Researcher: The target is a MarR family protein from Prevotellaceae: MDKNTICKIRDIYRAISVFEDTFEAQFSLSINEAMLLCTLSEEGDMTSGDIARALGVLPSIASKLIRQVEDKHFVHRVMGQRDHRQMNFSLSEEGARKLEIIKCNEFEIPNVLKEVL

The starting design is a 64-residue minibinder: MSIYDELKEAMRSEDPEMAVLQLYEKHKDRKKEIRQAVKRYVREEGVKNIQQLLTLAILYELAQ

Predicted starting complex, target first:
Amino acid sequence: MDKNTICKIRDIYRAISVFEDTFEAQFSLSINEAMLLCTLSEEGDMTSGDIARALGVLPSIASKLIRQVEDKHFVHRVMGQRDHRQMNFSLSEEGARKLEIIKCNEFEIPNVLKEVL
Amino acid sequence: MSIYDELKEAMRSEDPEMAVLQLYEKHKDRKKEIRQAVKRYVREEGVKNIQQLLTLAILYELAQ
Repeated sequence: MDKNTICKIRDIYRAISVFEDTFEAQFSLSINEAMLLCTLSEEGDMTSGDIARALGVLPSIASKLIRQVEDKHFVHRVMGQRDHRQMNFSLSEEGARKLEIIKCNEFEIPNVLKEVL
Repeated sequence: MSIYDELKEAMRSEDPEMAVLQLYEKHKDRKKEIRQAVKRYVREEGVKNIQQLLTLAILYELAQ
């Protein structure tokens, strides 16, 4: 792997780190937390397993993300219709308003990431 | 299997970052097709989490 390639990979890591830090500073949630809210907005109520699959993350990571957004009141629990022990998660009104704020605010994406998106 | 199909499998794998590096090494003479596969993946599958964005961006940059 040549020196130019290593520098390019380093620049991508730095761009992702800046994107995460600035997003969280502006909106008070991580990018993955925002993607969780978007998923619930688009798909409706989901189990933790459904969320893990939709976000492409391990079940333990999904559980942590769910707890974080639940603590912020963006998501709440609802019981499954057939099995009351089954836990579904639903986007709250506060979560929906948070998504609207994110959609309405211009957020600068690092140029190197814009080529991918 | 197309490069795009291989990319979808790589992104579903247990270690997507390693899988896309292997995909790049396998197809490094076809860089334009790799870049097209990344753009198609973003359009059709979407970016589901920040780690996926990182993985796709690395592959795209390697294939420049």

How does it sit on the target?

Modeller: None of these binders has been made or assayed; all structures and binding effects are predictions. The binder's fourth helix lays Ile50, Leu53, Leu54, Ala57 and Ile58 along a largely hydrophobic target surface that includes Ile9, Ile12, Tyr13, Ile16 and Phe19. In the preceding loop, binder Asn49 hydrogen-bonds to the backbone of target Leu55 and Gly56. From the third helix, binder Lys39 and Val42 reach the target's C-terminal end, Glu115 to Leu117.

Researcher: What does Val42Phe do in the binder's third helix?

Modeller: It is predicted to impair binding severely. Valine rests against target Val116 and Leu117, whereas the phenylalanine variant cannot be placed reliably on the target. The ring is probably too bulky for that space.

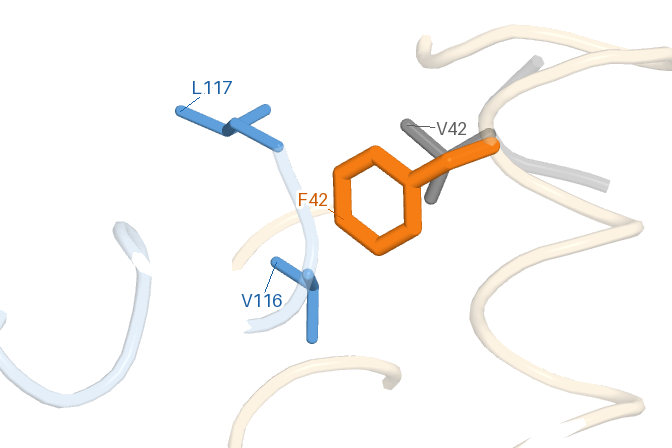
Val42Phe beside target Val116 and Leu117, with the old side chain gray, the new one orange and target residues blue. Dashes in these pictures mark polar contacts in a single prediction; a bond that most other predictions lack is treated as absent in the text.

Researcher: And Glu61Asp, in the fourth helix?

Modeller: That should also impair binding greatly. Glutamate lies against target Lys8 and Ile12. Aspartate keeps Ile12 and makes a backbone hydrogen bond to Lys8, but binder Ala57 loses touch with target Ile12. Holding the negative charge closer to the helix may suit this partly hydrophobic spot poorly.

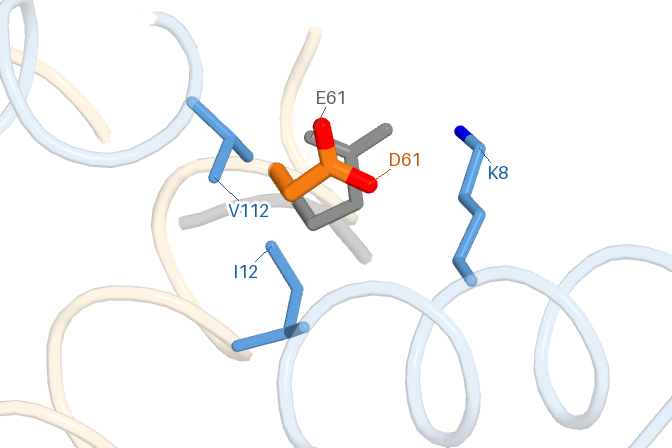
Glu61Asp with target Lys8, Ile12 and Val112.

Researcher: What about reversing a third-helix charge with Lys39Glu?

Modeller: Predicted binding is sharply impaired. Lysine donates a hydrogen bond to the backbone of target Glu115. Glutamate cannot do that and may be repelled by the acidic residue, which could explain why no dependable bound arrangement emerges.

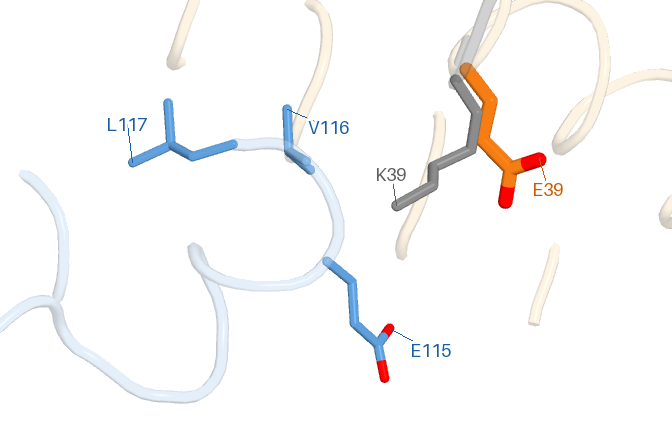
Lys39Glu near target Glu115, Val116 and Leu117.

Researcher: How does Asn49Ala fare in the loop?

Modeller: It is expected to impair binding heavily, and the binder's placement becomes uncertain. Asparagine bonds to the backbone of target Leu55 and Gly56 and touches Val57. Alanine has no side-chain amide, so the loop presumably loses an anchor.

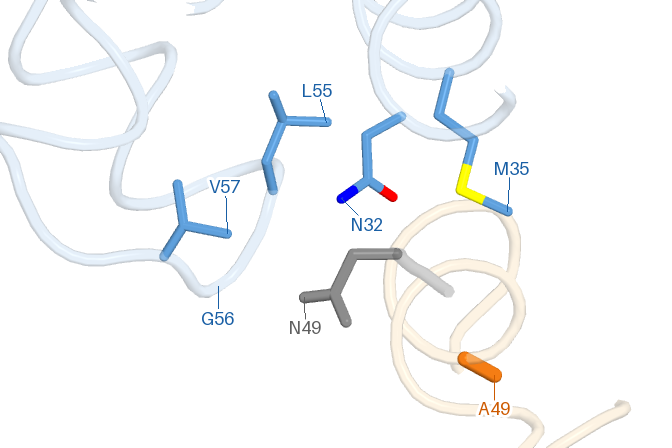
Asn49Ala, laid onto the earlier design's pose, with target Leu55, Gly56 and Val57.

Researcher: What happens with Ala57Met, midway along the fourth helix?

Modeller: The prediction is greatly impaired binding. Alanine's methyl group sits against target Ile12, and with methionine there is no convincing complex. The helices probably approach too closely here for a long side chain.

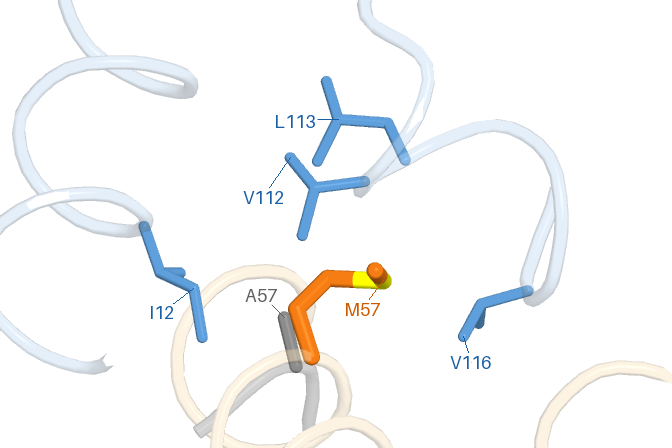
Ala57Met among target Ile12, Val112, Leu113 and Val116.

Researcher: And Ala57Ser at the same position?

Modeller: This is predicted to improve binding greatly, and the variant becomes the incumbent. Serine touches target Ile12 just as alanine does, so the contacts don't explain the gain. It stays small while adding a hydroxyl, but no new hydrogen bond from it to the target appears.

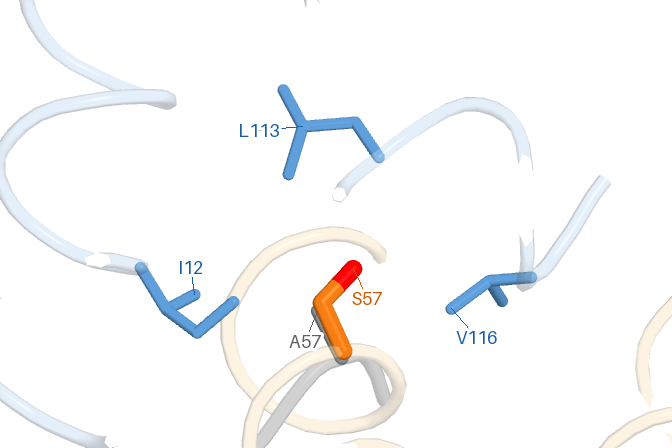
Ala57Ser with target Ile12, Leu113 and Val116.

Researcher: With Ser57 carried forward, what does Tyr60Asn do further along that helix?

Modeller: Predicted binding is essentially unchanged, so the incumbent stays. Tyrosine leans on target Glu115 and Val116, while asparagine hydrogen-bonds to Glu115. Binder Leu53 and Leu56 gain contact with target Val116, but binder Lys39 loses its bond to target Glu115, and binder Val42 leaves target Leu117. The gains and losses may cancel.

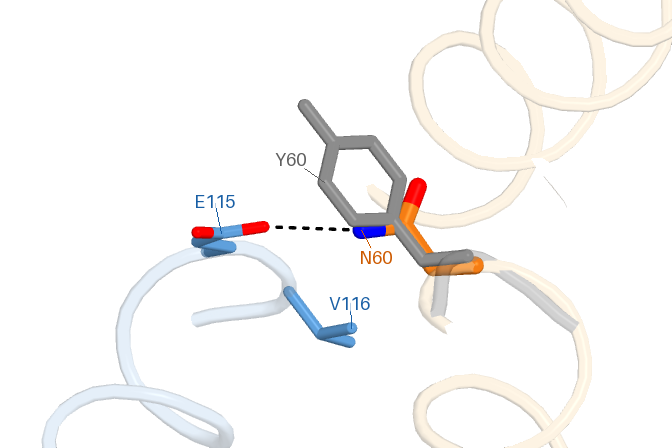
Tyr60Asn beside target Glu115 and Val116.

Researcher: What about Leu54Ile, also in the fourth helix?

Modeller: It strongly impairs modelled binding. Leucine reaches target Ile12, Tyr13 and Ile16. Isoleucine keeps only the latter two, and binder Val42 loses target Leu117. Branching next to the backbone may fit this helical site badly, even with similar hydrophobicity.

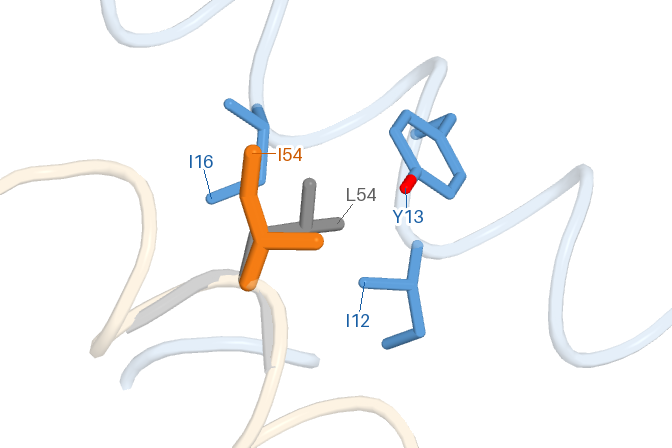
Leu54Ile against target Ile12, Tyr13 and Ile16.

Researcher: And a polar residue there, Leu54Gln?

Modeller: Again, binding is predicted to be much impaired. Glutamine retains target Tyr13 and Ile16 but not Ile12, while binder Gln51 gains a hydrogen bond to target Asn32. Partly burying an amide against hydrophobic residues may cost more than that bond returns.

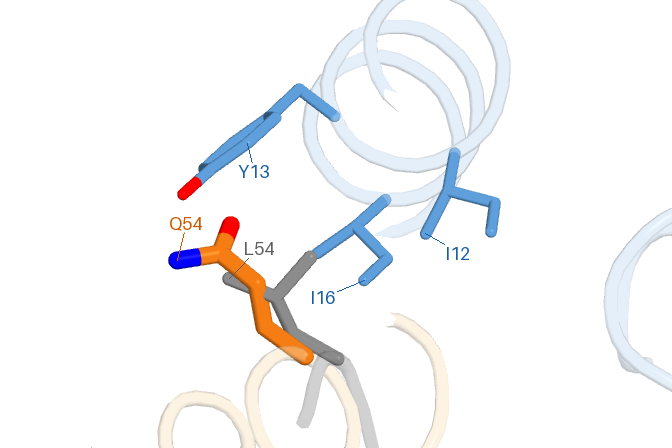
Leu54Gln against target Ile12, Tyr13 and Ile16.

Researcher: What does Ile50Gln do at the start of that helix?

Modeller: It should impair binding severely. Isoleucine nestles among target Ile16, Phe19, Glu20, Ile31 and Asn32, with its backbone hydrogen-bonded to Asn32. The glutamine variant finds no trustworthy position, suggesting that this pocket needs a nonpolar occupant.

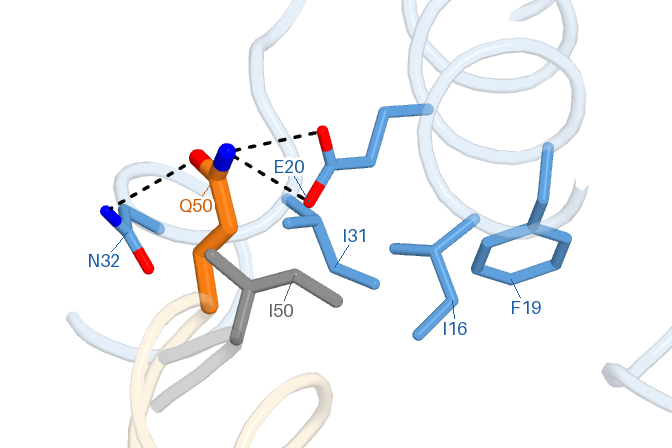
Ile50Gln among target Ile16, Phe19, Glu20, Ile31 and Asn32.

Researcher: And Leu53Val, one turn along?

Modeller: Computed binding is greatly impaired. Leucine spans target Ile16, Phe19, Leu113 and Leu117, whereas valine reaches only Ile16 and Leu117. Binder Lys39 also loses its bond to target Glu115, although binder Glu61 is no longer close to that like charge. Valine seems too short to bridge the two target segments fully.

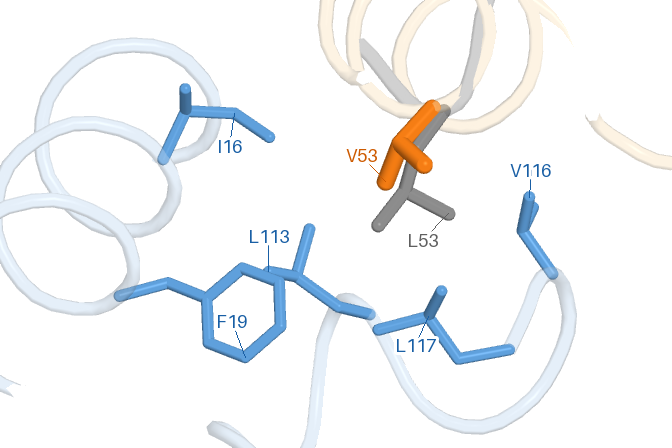
Leu53Val with target Ile16, Phe19, Leu113 and Leu117.

Researcher: How does the trial of Lys48Val in the loop turn out?

Modeller: The change is predicted to impair binding substantially. Both side chains touch target Leu55, but binder Asn49 loses target Val57, and binder Glu17 loses a hydrogen bond to target Tyr13. Valine may reshape the loop enough to shift the binder.

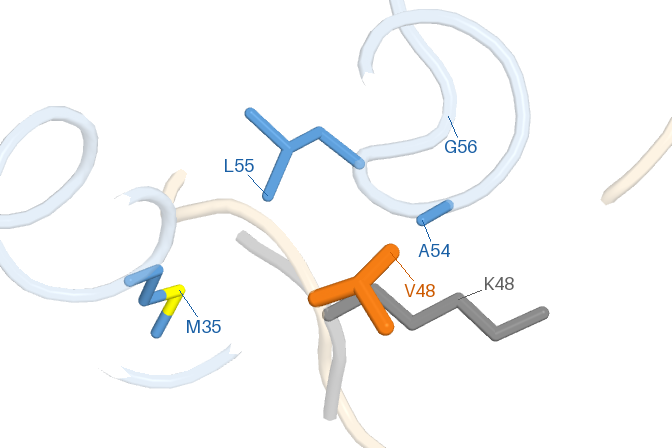
Lys48Val near target Met35, Ala54, Leu55 and Gly56.

Researcher: What about Ser57Gly, back in the fourth helix?

Modeller: It is expected to impair binding drastically, leaving the docking unresolved. Glycine has no side chain to replace serine's against target Ile12, and its flexibility may weaken the helix.

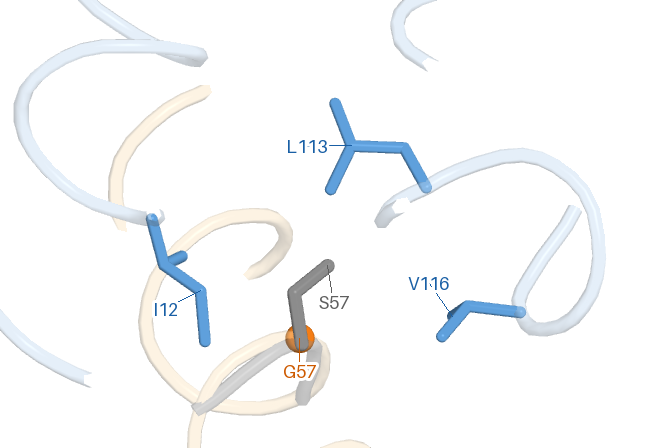
Ser57Gly with target Ile12, Leu113 and Val116.

Researcher: And Lys39Val in the third helix?

Modeller: Predicted binding is badly impaired, with no reliable placement. In the incumbent, lysine bonds to the backbone of both target Glu115 and Leu117. Valine, like glutamate, lacks a side-chain donor, so losing those bonds may be enough without any charge repulsion.

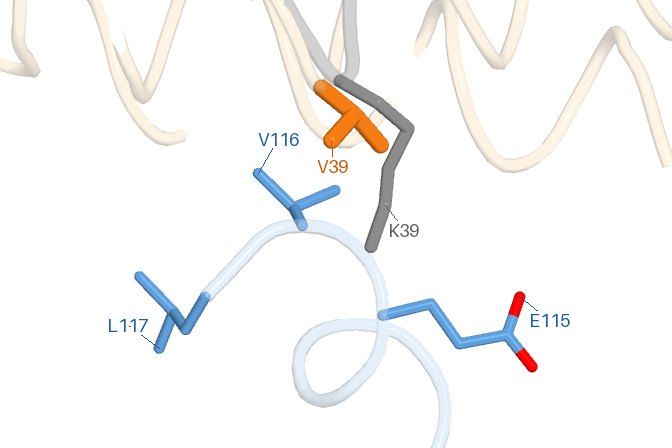
Lys39Val near target Glu115, Val116 and Leu117.

Researcher: What does Glu61Ser do in the fourth helix?

Modeller: It is predicted to improve binding and joins Ser57 in the incumbent. Glutamate touches target Lys8 and Ile12 but sits near the negative target Glu115. Serine keeps Ile12 and makes a backbone hydrogen bond to Lys8, though binder Val42 loses target Leu117. Aspartate makes the same contacts as serine yet fares poorly in the starting design, so removing the charge is the likelier benefit.

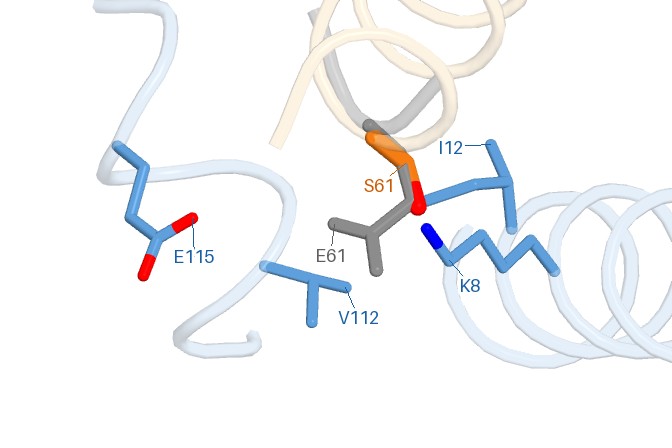
Glu61Ser with target Lys8, Ile12, Val112 and Glu115.

Researcher: How about Leu54Lys on that design?

Modeller: Binding is expected to improve, and this change is carried forward too. Lysine lies against target Tyr13 and Ile16, giving up leucine's contact with Ile12, while binder Ile50 picks up target Glu20. Isoleucine and glutamine keep the same two partners, so those contacts don't explain the difference. Perhaps lysine's unbranched chain covers the surface while its charge reaches water.

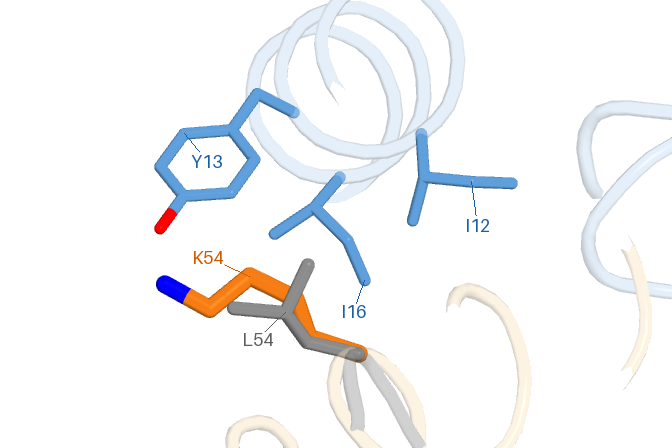
Leu54Lys against target Ile12, Tyr13 and Ile16.

Researcher: What happens in the loop with Asn49Tyr?

Modeller: It greatly impairs predicted binding. Tyrosine touches target Asn32, Val57, Ile61 and Leu65, but asparagine's bonds to the target backbone are gone. Binder Gln52 gains a bond to the backbone of target Leu55, yet binder Leu53 loses target Phe19, and binder Ser61 loses target Lys8 and Ile12. The ring may gain local packing at the cost of displacing the helix.

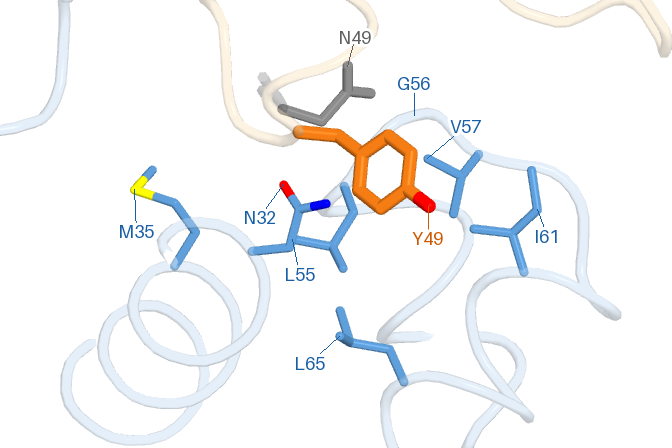
Asn49Tyr among target Asn32, Leu55, Gly56, Val57, Ile61 and Leu65.

Researcher: And Val38Leu in the third helix?

Modeller: This should impair binding considerably. Valine only grazes target Val116, and leucine makes no consistent target contact. Neighbouring binder Lys39 loses its bond to the backbone of target Glu115, so the extra bulk may act indirectly by nudging the helix.

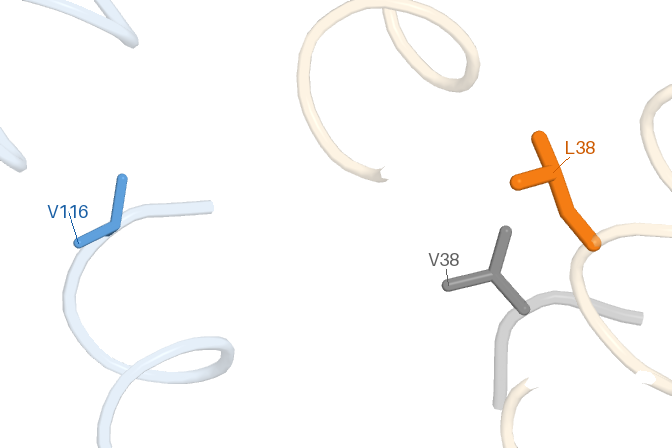
Val38Leu near target Val116.

Researcher: Which design comes out best overall?

Modeller: The one with Leu54Lys+Ala57Ser+Glu61Ser, which together are predicted to improve binding greatly over the start, with a confidently modelled interface: MSIYDELKEAMRSEDPEMAVLQLYEKHKDRKKEIRQAVKRYVREEGVKNIQQLKTLSILYSLAQ

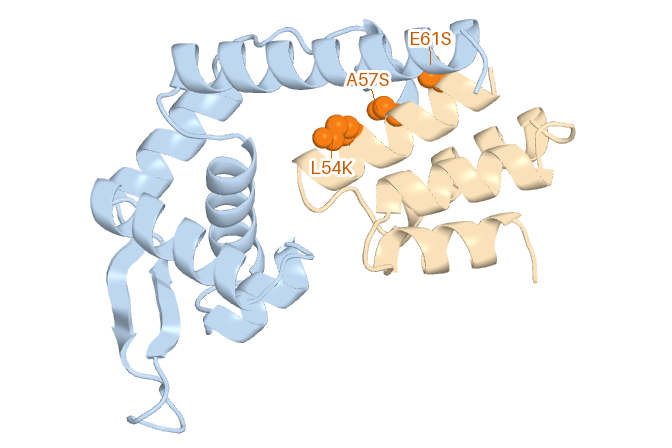
The final complex, with the target pale blue, the binder pale orange and side chains that differ from the start as orange spheres.

Researcher: So what does this target want from a binder?

Modeller: The predictions favor a hydrophobic core held between hydrogen-bonding anchors. Binder Ile50 fills the pocket by target Phe19 and Ile31, and binder Leu53 bridges to the target's C-terminal end. Binder Ile58 extends that surface, though no trial probes it. The anchors are binder Asn49 and Lys39, whose side chains both donate to the target's backbone.

Around that core, they favor small, neutral serines at binder positions 57 and 61, facing target Ile12, and lysine at binder position 54, across target Tyr13 and Ile16. Binder position 60 accepts either tyrosine or asparagine.

On the binder, they argue against replacing either anchor, adding bulk at 38 or 42, making 50 polar, shortening 53 or keeping a negative charge at 61. They also disfavor methionine or glycine at 57, valine at 48, and isoleucine or glutamine at 54. Even swaps between similar side chains can carry a large predicted cost here, so length and branching deserve as much attention as chemical class.